Scientist: The target is a Corynebacterium sortase: MRRVTAILLIPALLLAACGKKEQDDVSAPAPETSISTSTTATPTPTKMENQSPPPATVGGFEMDGPAPVVGAQFASMPYELPLNPAGPQESMVRWVEGWGQNPSTVEQGTMYVLGHAWGQQKLVFNSISEVVTAAVNLNEPPQQVPAASGGTVGRYASDVLNGSRITMKDAAGNERVWIVDNAWLVDKYDAIEDAELMNENDKGRIILIACSVSGTQDLGYNVIVSGHLA

The starting nanobody, numbered sequentially, is: EVQLVESGGGLVQPGGSLRLSCAASGFTFSDYTMAWFRQAPGKEREFVAESDPGGNLRYGASVVGRFTMSRDDSKNTVYLQMNSLRAEDTAVYYCAAVLSSFGLVALIYWGQGTLVTVSS

The two are predicted to dock like this:
């Protein structure tokens, strides 16, 4: 006997998951930290499950303050599960099409931006993961905050990044700036229940999402940075 | 079709041990994070243990040091060795196969569960 619990960011998708026509074989989506290979001018592989050309870079991304992100680039990614931001892991962040807002519509709600972080490599969001994780105490009980389905979810919040400026600058030179106002760790199995995280209607908000970092292993937390347009 | 079948639950005295098994089929086992959860009557489901495709282990705070998870990719099976059992470990234990991308848990397949009762 099996159960399928789709932990999807949108409740309406619960029915679409029943009709999802993935090829009968459980394809092995990129399980490791590898990104689907970038495509050059040469012919790309045509297999759908194995090929994802790197999205074109649309601009620069940076954050100042105690967890700096410098020399990064941003582009979009499709809202396709599993969410795996393509491109160079050391320098690419991705906003998610179909989940919240894009850079042009961010005044309407929340824009979600994903970046890789690993404890053993310097990836684009390593600075965020390392600084926020060091600023909380995982040996104490987490703060309980409202859960989306009712009840509470535990997380570890810190003001360590508050006041940091997140800047996105497109190829035309248009610039958007957010001011960080919160950061926290939430267990990866609880993240979908974090009502503040999942609130797509917080106008002018950016959410950065990275894996938590340890020196030797994944701690099982998502590391979250929240900011609002300046 | 994804199937997860737990076994090994039962009645045990405090301080005792049990070993749970979960046989999996219908997906590429070695590509998934395998996890154990439990749910006691009237409580929310609680994380117990996980083993990712790289073999890294993580345990819930209430069981660390007492429970040991392992996986055998050649048998598509995960195990939970539960030692030094306490009354508060009484729960239905669920095996899960987890599709997680980049730390975002996107999809969980659940087994039917196996009951563990710790009682004198």
């Amino acid at each position: 006997m099996r159960r399928v619990t789709a932990i999807l960011l949108i409740p309406a998708l619960l029915l679409a998951a029943c009709g999802k026509k993935e090829q009968d074989d459980v394809s092995a989506p990129a399980p490791e930290t590898s990104i689907s290979t970038s495509t050059t001018a040469t012919p790309t592989p045509t297999k759908m499950e194995n090929q994802s050309p790197p999205p074109a870079t649309v601009g620069g991304f940076e954050m100042d303050g105690p967890a700096p992100v410098v020399g990064a680039q941003f582009a979009s990614m499709p809202y396709e599960l599993p969410l795996n931001p393509a491109g160079p892991q050391e320098s690419m962040v991705r906003w998610v099409e179909g989940w919240g807002q894009n850079p042009s519509t961010v005044e309407q709600g929340t824009m979600y931006v994903l970046g890789h972080a690993w404890g053993q490599q310097k990836l684009v969001f390593n600075s965020i993961s390392e600084v926020v994780t060091a600023a909380v105490n995982l040996n104490e009980p987490p703060q309980q905050v409202p859960a989306a389905s009712g009840g509470t979810v535990g997380r570890y919040a810190s003001d360590v990044l508050n006041g940091s400026r997140i800047t996105m600058k497109d190829a035309a030179g248009n610039e958007r700036v957010w001011i960080v106002d919160n950061a926290w760790l939430v267990d990866k199995y609880d993240a979908i229940e974090d009502a503040e995280l999942m609130n797509e209607n917080d106008k002018g908000r950016i959410i950065l999402i990275a894996c938590s970092v340890s020196g030797t292993q994944d701690l099982g937390y998502n590391v979250i940075v929240s900011g609002h347009l300046a | 079709e994804v199937q997860l079948v737990e076994s090994g639950g039962g009645l045990v005295q405090p301080g005792g041990s049990l070993r749970l098994s979960c046989a999996a089929s219908g997906f590429t086992f070695s590509d998934y994070t395998m996890a154990w959860f439990r749910q006691a009557p009237g409580k929310e489901r609680e994380f117990v243990a996980e083993s990712d495709p790289g073999g890294n282990l993580r345990y819930g705070a209430s069981v660390v040091g007492r429970f040991t998870m392992s996986r055998d990719d050649s048998k598509n099976t995960v195990y939970l060795q539960m030692n030094s059992l306490r009354a508060e470990d009484t729960a239905v234990y669920y095996c899960a196969a987890v599709l997680s991308s980049f730390g975002l848990v996107a999809l969980i397949y659940w087994g039917q569960g196996t009951l563990v009762t710790v009682s004198s």

Colleague: All structures and effects here are model-based predictions, untested by experiment.

Scientist: What does R58M/V105Y do to the nanobody?

Colleague: It is far inferior to the start by the score. Binder Arg58 loses its salt bridge to target Asp187, and a bulky ring replaces Val105, which lies against target Lys188 and Tyr189. No reliable pose emerges, so the cause is uncertain.

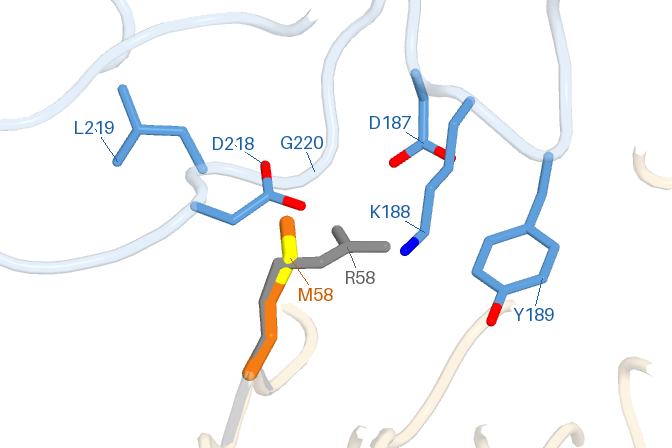
R58M overlaid on the earlier pose near Asp187 and Gly220, with the old side chain gray, the new one orange and target residues blue. Here and below, any dashes link polar atoms that lie close in one sampled model; the description keeps to bonds found in a majority of the models.

Scientist: And D31I/E50H/R58L/V105F?

Colleague: This is predicted to be strongly deleterious, with no trustworthy placement. Binder Asp31 has no steady contact to lose, but Glu50 in CDR2 forms a salt bridge to target Lys188 and a hydrogen bond to Tyr189. Removing both its charge and Arg58's may cost too much, as may the ring at 105.

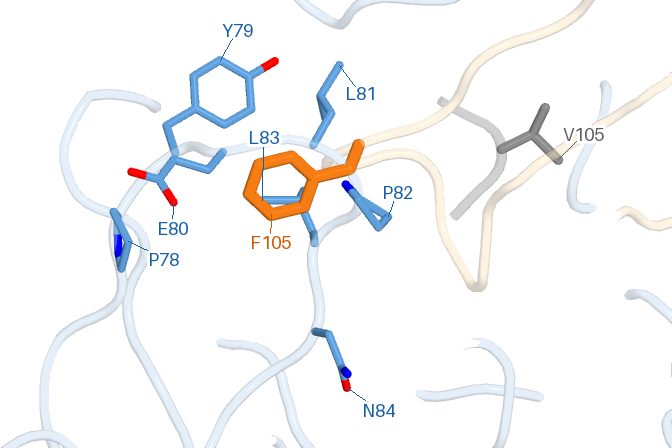
V105F overlaid on the earlier pose near target Tyr79, Leu81 and Leu83.

Scientist: How does R58S/L107Y fare?

Colleague: By the score, it is inferior. Serine cannot replace the salt bridge of binder Arg58, while Leu107 only grazes target Val4. With the new pose uncertain, neither edit can be singled out.

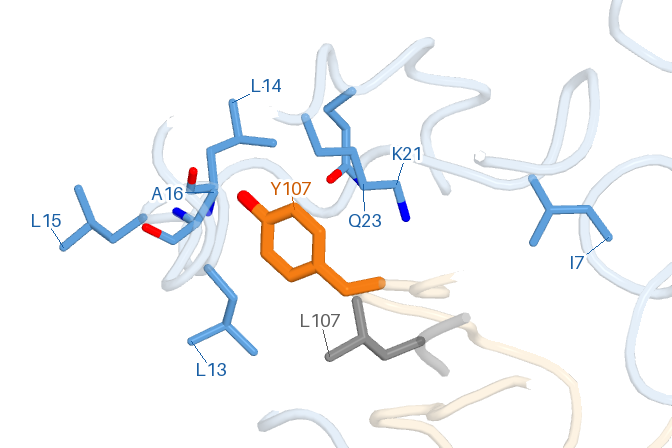
L107Y near target Leu13, Leu14 and Leu15.

Scientist: What about F27Y/L104D?

Colleague: It is predicted to be highly deleterious, and no dependable pose forms. Binder Phe27 makes no steady contact, whereas Leu104 in CDR3 rests on target Ile209. A charge on that hydrophobic surface is the likelier problem.

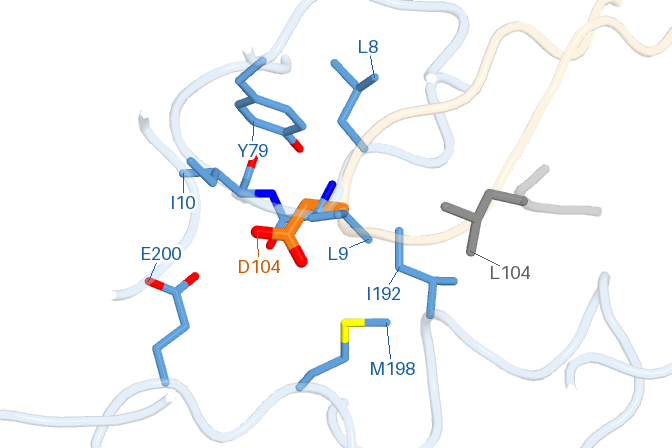
L104D overlaid on the earlier pose near target Tyr79, Ile192 and Met198.

Scientist: What comes of N56G/S101A/V105I/I108R?

Colleague: The set is predicted to be about neutral, so the start remains the running best. In a shifted pose, binder Ala101 still touches target Pro82 and Leu83 but lacks serine's hydrogen bonds to the target backbone. Binder Ile105 keeps valine's contacts, Arg108 leaves target Tyr189, and position 56 stays out of contact.

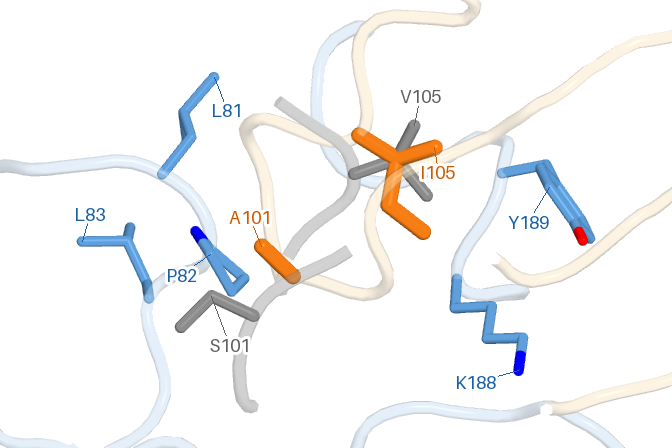
S101A/V105I near target Pro82, Leu83, Lys188 and Tyr189, with the old binder overlaid on the new pose.

Scientist: And S100E/V105L?

Colleague: This design is superior by the score and becomes the running best. Binder Ser100 only brushes target Lys188, but the longer, negatively charged glutamate forms a salt bridge with it. As the pose shifts, binder Leu105 settles on target Tyr79, Leu81 and Leu83. Either change could help.

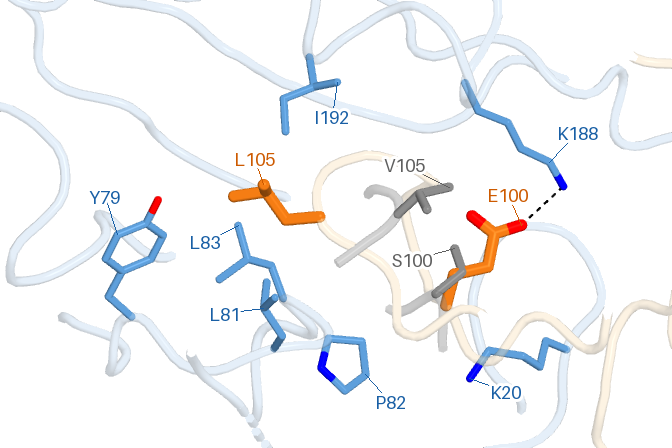
V105L/S100E near target Tyr79, Leu81, Leu83 and Lys188.

Scientist: On that background, what does E50Y/S101G/G103I/L107R do?

Colleague: It is far inferior by the score and cannot be placed confidently. Binder Glu50's salt bridge to target Lys188 goes, as does the Ser101 side chain that meets target Asn84. Binder Gly103 and Leu107 make only glancing contacts, though replacing glycine may restrict the loop.

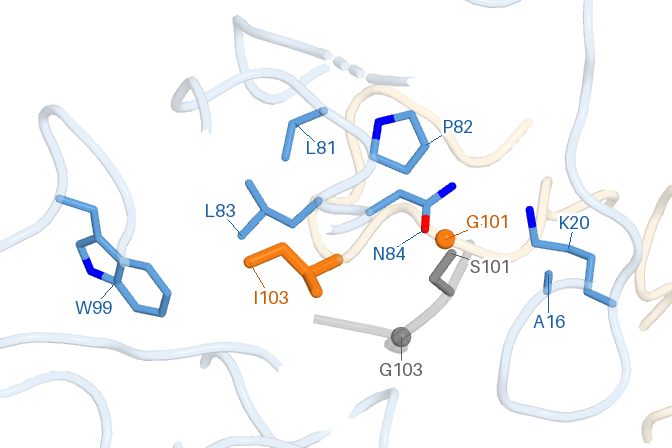
G103I/S101G overlaid on the earlier pose near target Leu83, Asn84 and Trp99.

Scientist: How about D31I/N56I/F102Y/A106L?

Colleague: These edits are predicted to be beneficial, giving a new running best in a shifted pose. Binder Tyr102 keeps phenylalanine's packing on target Pro85, Leu114 and His116 and adds hydrogen bonds to Gly115 and His116, plausibly through its hydroxyl. Binder Leu106 reaches target Lys188 and Tyr189, where alanine only skims Pro82. Binder Ile56 picks up target Leu14, while Ile31 finds no steady partner. No edit can take sole credit.

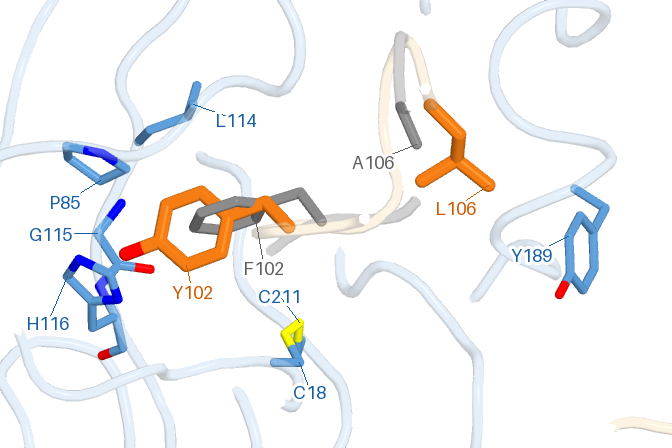
F102Y/A106L near target Leu114, Gly115, His116 and Tyr189.

Scientist: What happens with L105I/L107K?

Colleague: The design is far superior by the score, and both edits carry forward. The pose moves, taking binder position 105 from target Tyr79, Leu81, Leu83 and Ile192 to Lys188 and Tyr189. Binder Tyr102 gains target Met77, while position 107 has no steady contact before or after.

Isoleucine's branching near the backbone may favor this loop arrangement, but the contacts do not fully explain the gain. Binder Arg58 even loses its salt bridge to target Asp187, so that pairing seems dispensable.

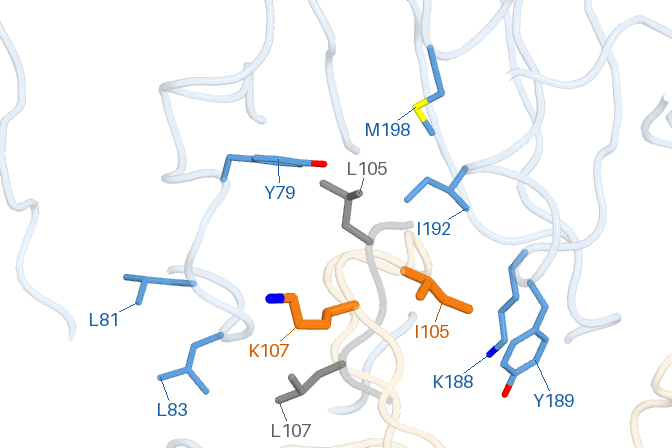
L105I/L107K near target Tyr79, Leu81, Lys188 and Tyr189.

Scientist: And G54S/G103L/L104N/L106A?

Colleague: The combination is predicted to be strongly deleterious. Binder position 103 loses backbone hydrogen bonds to target Ala17 and Asn222, and polar Asn104 gives up leucine's packing on target Trp99, Leu114 and Ile209. In the altered pose, binder Ala106 trades target Tyr79 for Leu81 and Pro82, and Ser54 just grazes target Lys21. The returning Arg58 salt bridge evidently cannot compensate.

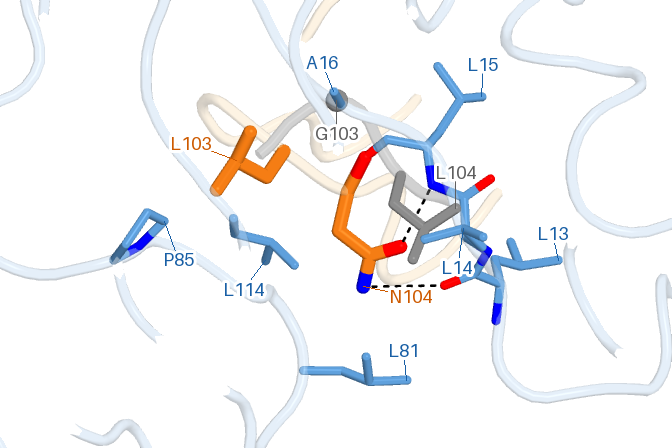
G103L/L104N near target Ala16, Leu81 and Leu114.

Scientist: What does I31Y/G103V give?

Colleague: A design inferior to the running best by the score. Binder position 31 stays out of contact. Binder Val103 adds packing on target Leu114, Ile209, Ala210 and Cys211 and keeps the bond to Asn222, but the pose shifts and the Ala17 bond disappears. Glycine's backbone freedom may matter more than extra packing.

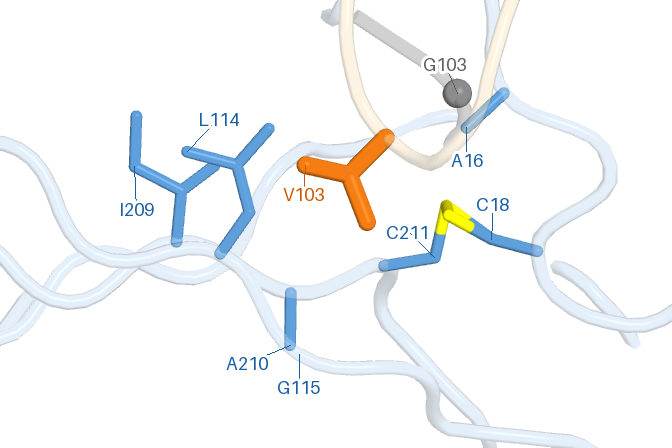
G103V near target Leu114, Ile209 and Cys211, with the old binder overlaid on the new pose.

Scientist: How does R58N/S101L compare?

Colleague: It is predicted to be deleterious. Asparagine removes binder Arg58's like charge beside target Lys188, but also its packing on Leu219 and Gly220. Binder Leu101 replaces serine's light contacts with packing on target Met77, Tyr79 and Leu81. The lost arginine packing or the accompanying pose shift may outweigh that.

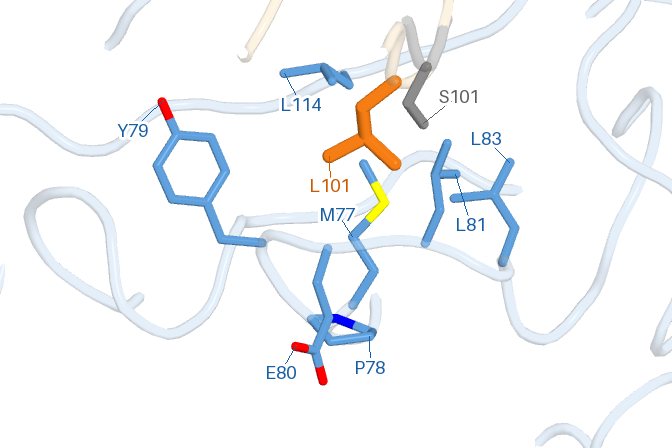
S101L near target Met77, Tyr79 and Leu81.

Scientist: What about S30M/E100V?

Colleague: By the score, it is far inferior. Binder position 30 has no steady contact either way. Binder Val100 loses glutamate's salt bridge to target Lys188 and its packing on Ala17, and the pose changes. That points to the acid as important.

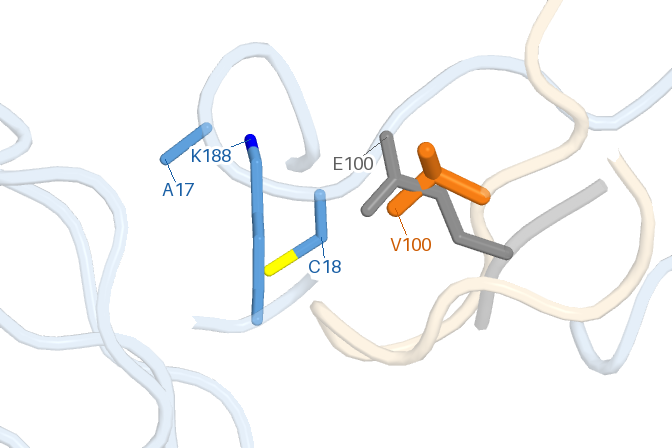
E100V near target Ala17, Cys18 and Lys188.

Scientist: And Y102F/I105P?

Colleague: The pair is predicted to be highly deleterious. Binder Phe102 keeps target Leu114 and His116 but loses Met77, Gly115 and the backbone bond to Ala17. Binder Pro105 leaves target Lys188 and Tyr189 for Tyr79, Trp99, Ile192 and Met198. Binder Gly103 and Ile108 also lose target Asn222 and Tyr189, respectively. Proline may reshape the loop, though the missing hydroxyl could contribute.

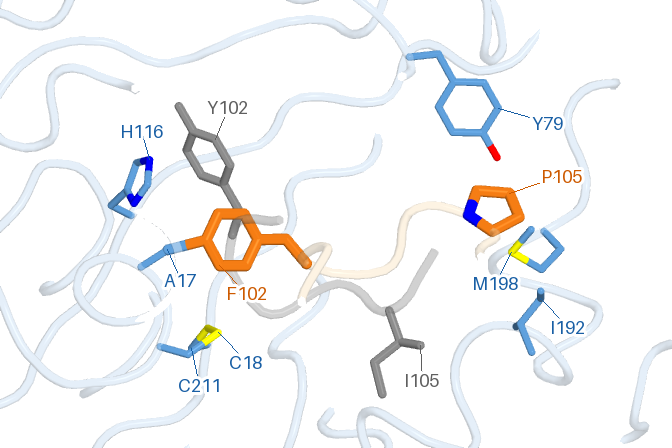
Y102F/I105P near target Ala17, Tyr79, His116 and Ile192.

Scientist: Which design is best overall?

Colleague: The one carrying D31I/N56I/S100E/F102Y/V105I/A106L/L107K, far superior to the start by the score and with a confidently predicted interface: EVQLVESGGGLVQPGGSLRLSCAASGFTFSIYTMAWFRQAPGKEREFVAESDPGGILRYGASVVGRFTMSRDDSKNTVYLQMNSLRAEDTAVYYCAAVLESYGLILKIYWGQGTLVTVSS

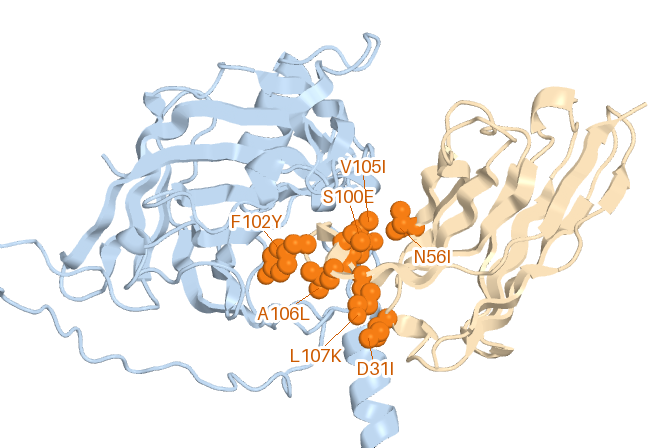
The final complex, with the target pale blue, the binder pale orange and side chains differing from the start as orange spheres.

Scientist: What does this target want from a binder?

Colleague: The predictions favor acids at binder positions 50 and 100 to pair with target Lys188, and hydrophobic packing around target Tyr189 from binder Phe37, Phe47, Val98, Ile105 and Ile108. In CDR3 they favor tyrosine at 102 against target Leu114 and His116, glycine at 103 bonding to Ala17 and Asn222, and leucines at 104 and 106 against Ile209 and Tyr79, respectively. Binder Arg58 is worth keeping, apparently for its packing.

They disfavor removing either acid, enlarging position 103, making 104 polar, or putting an aromatic ring or proline at 105. Since the edits come in groups, each of these preferences remains an inference.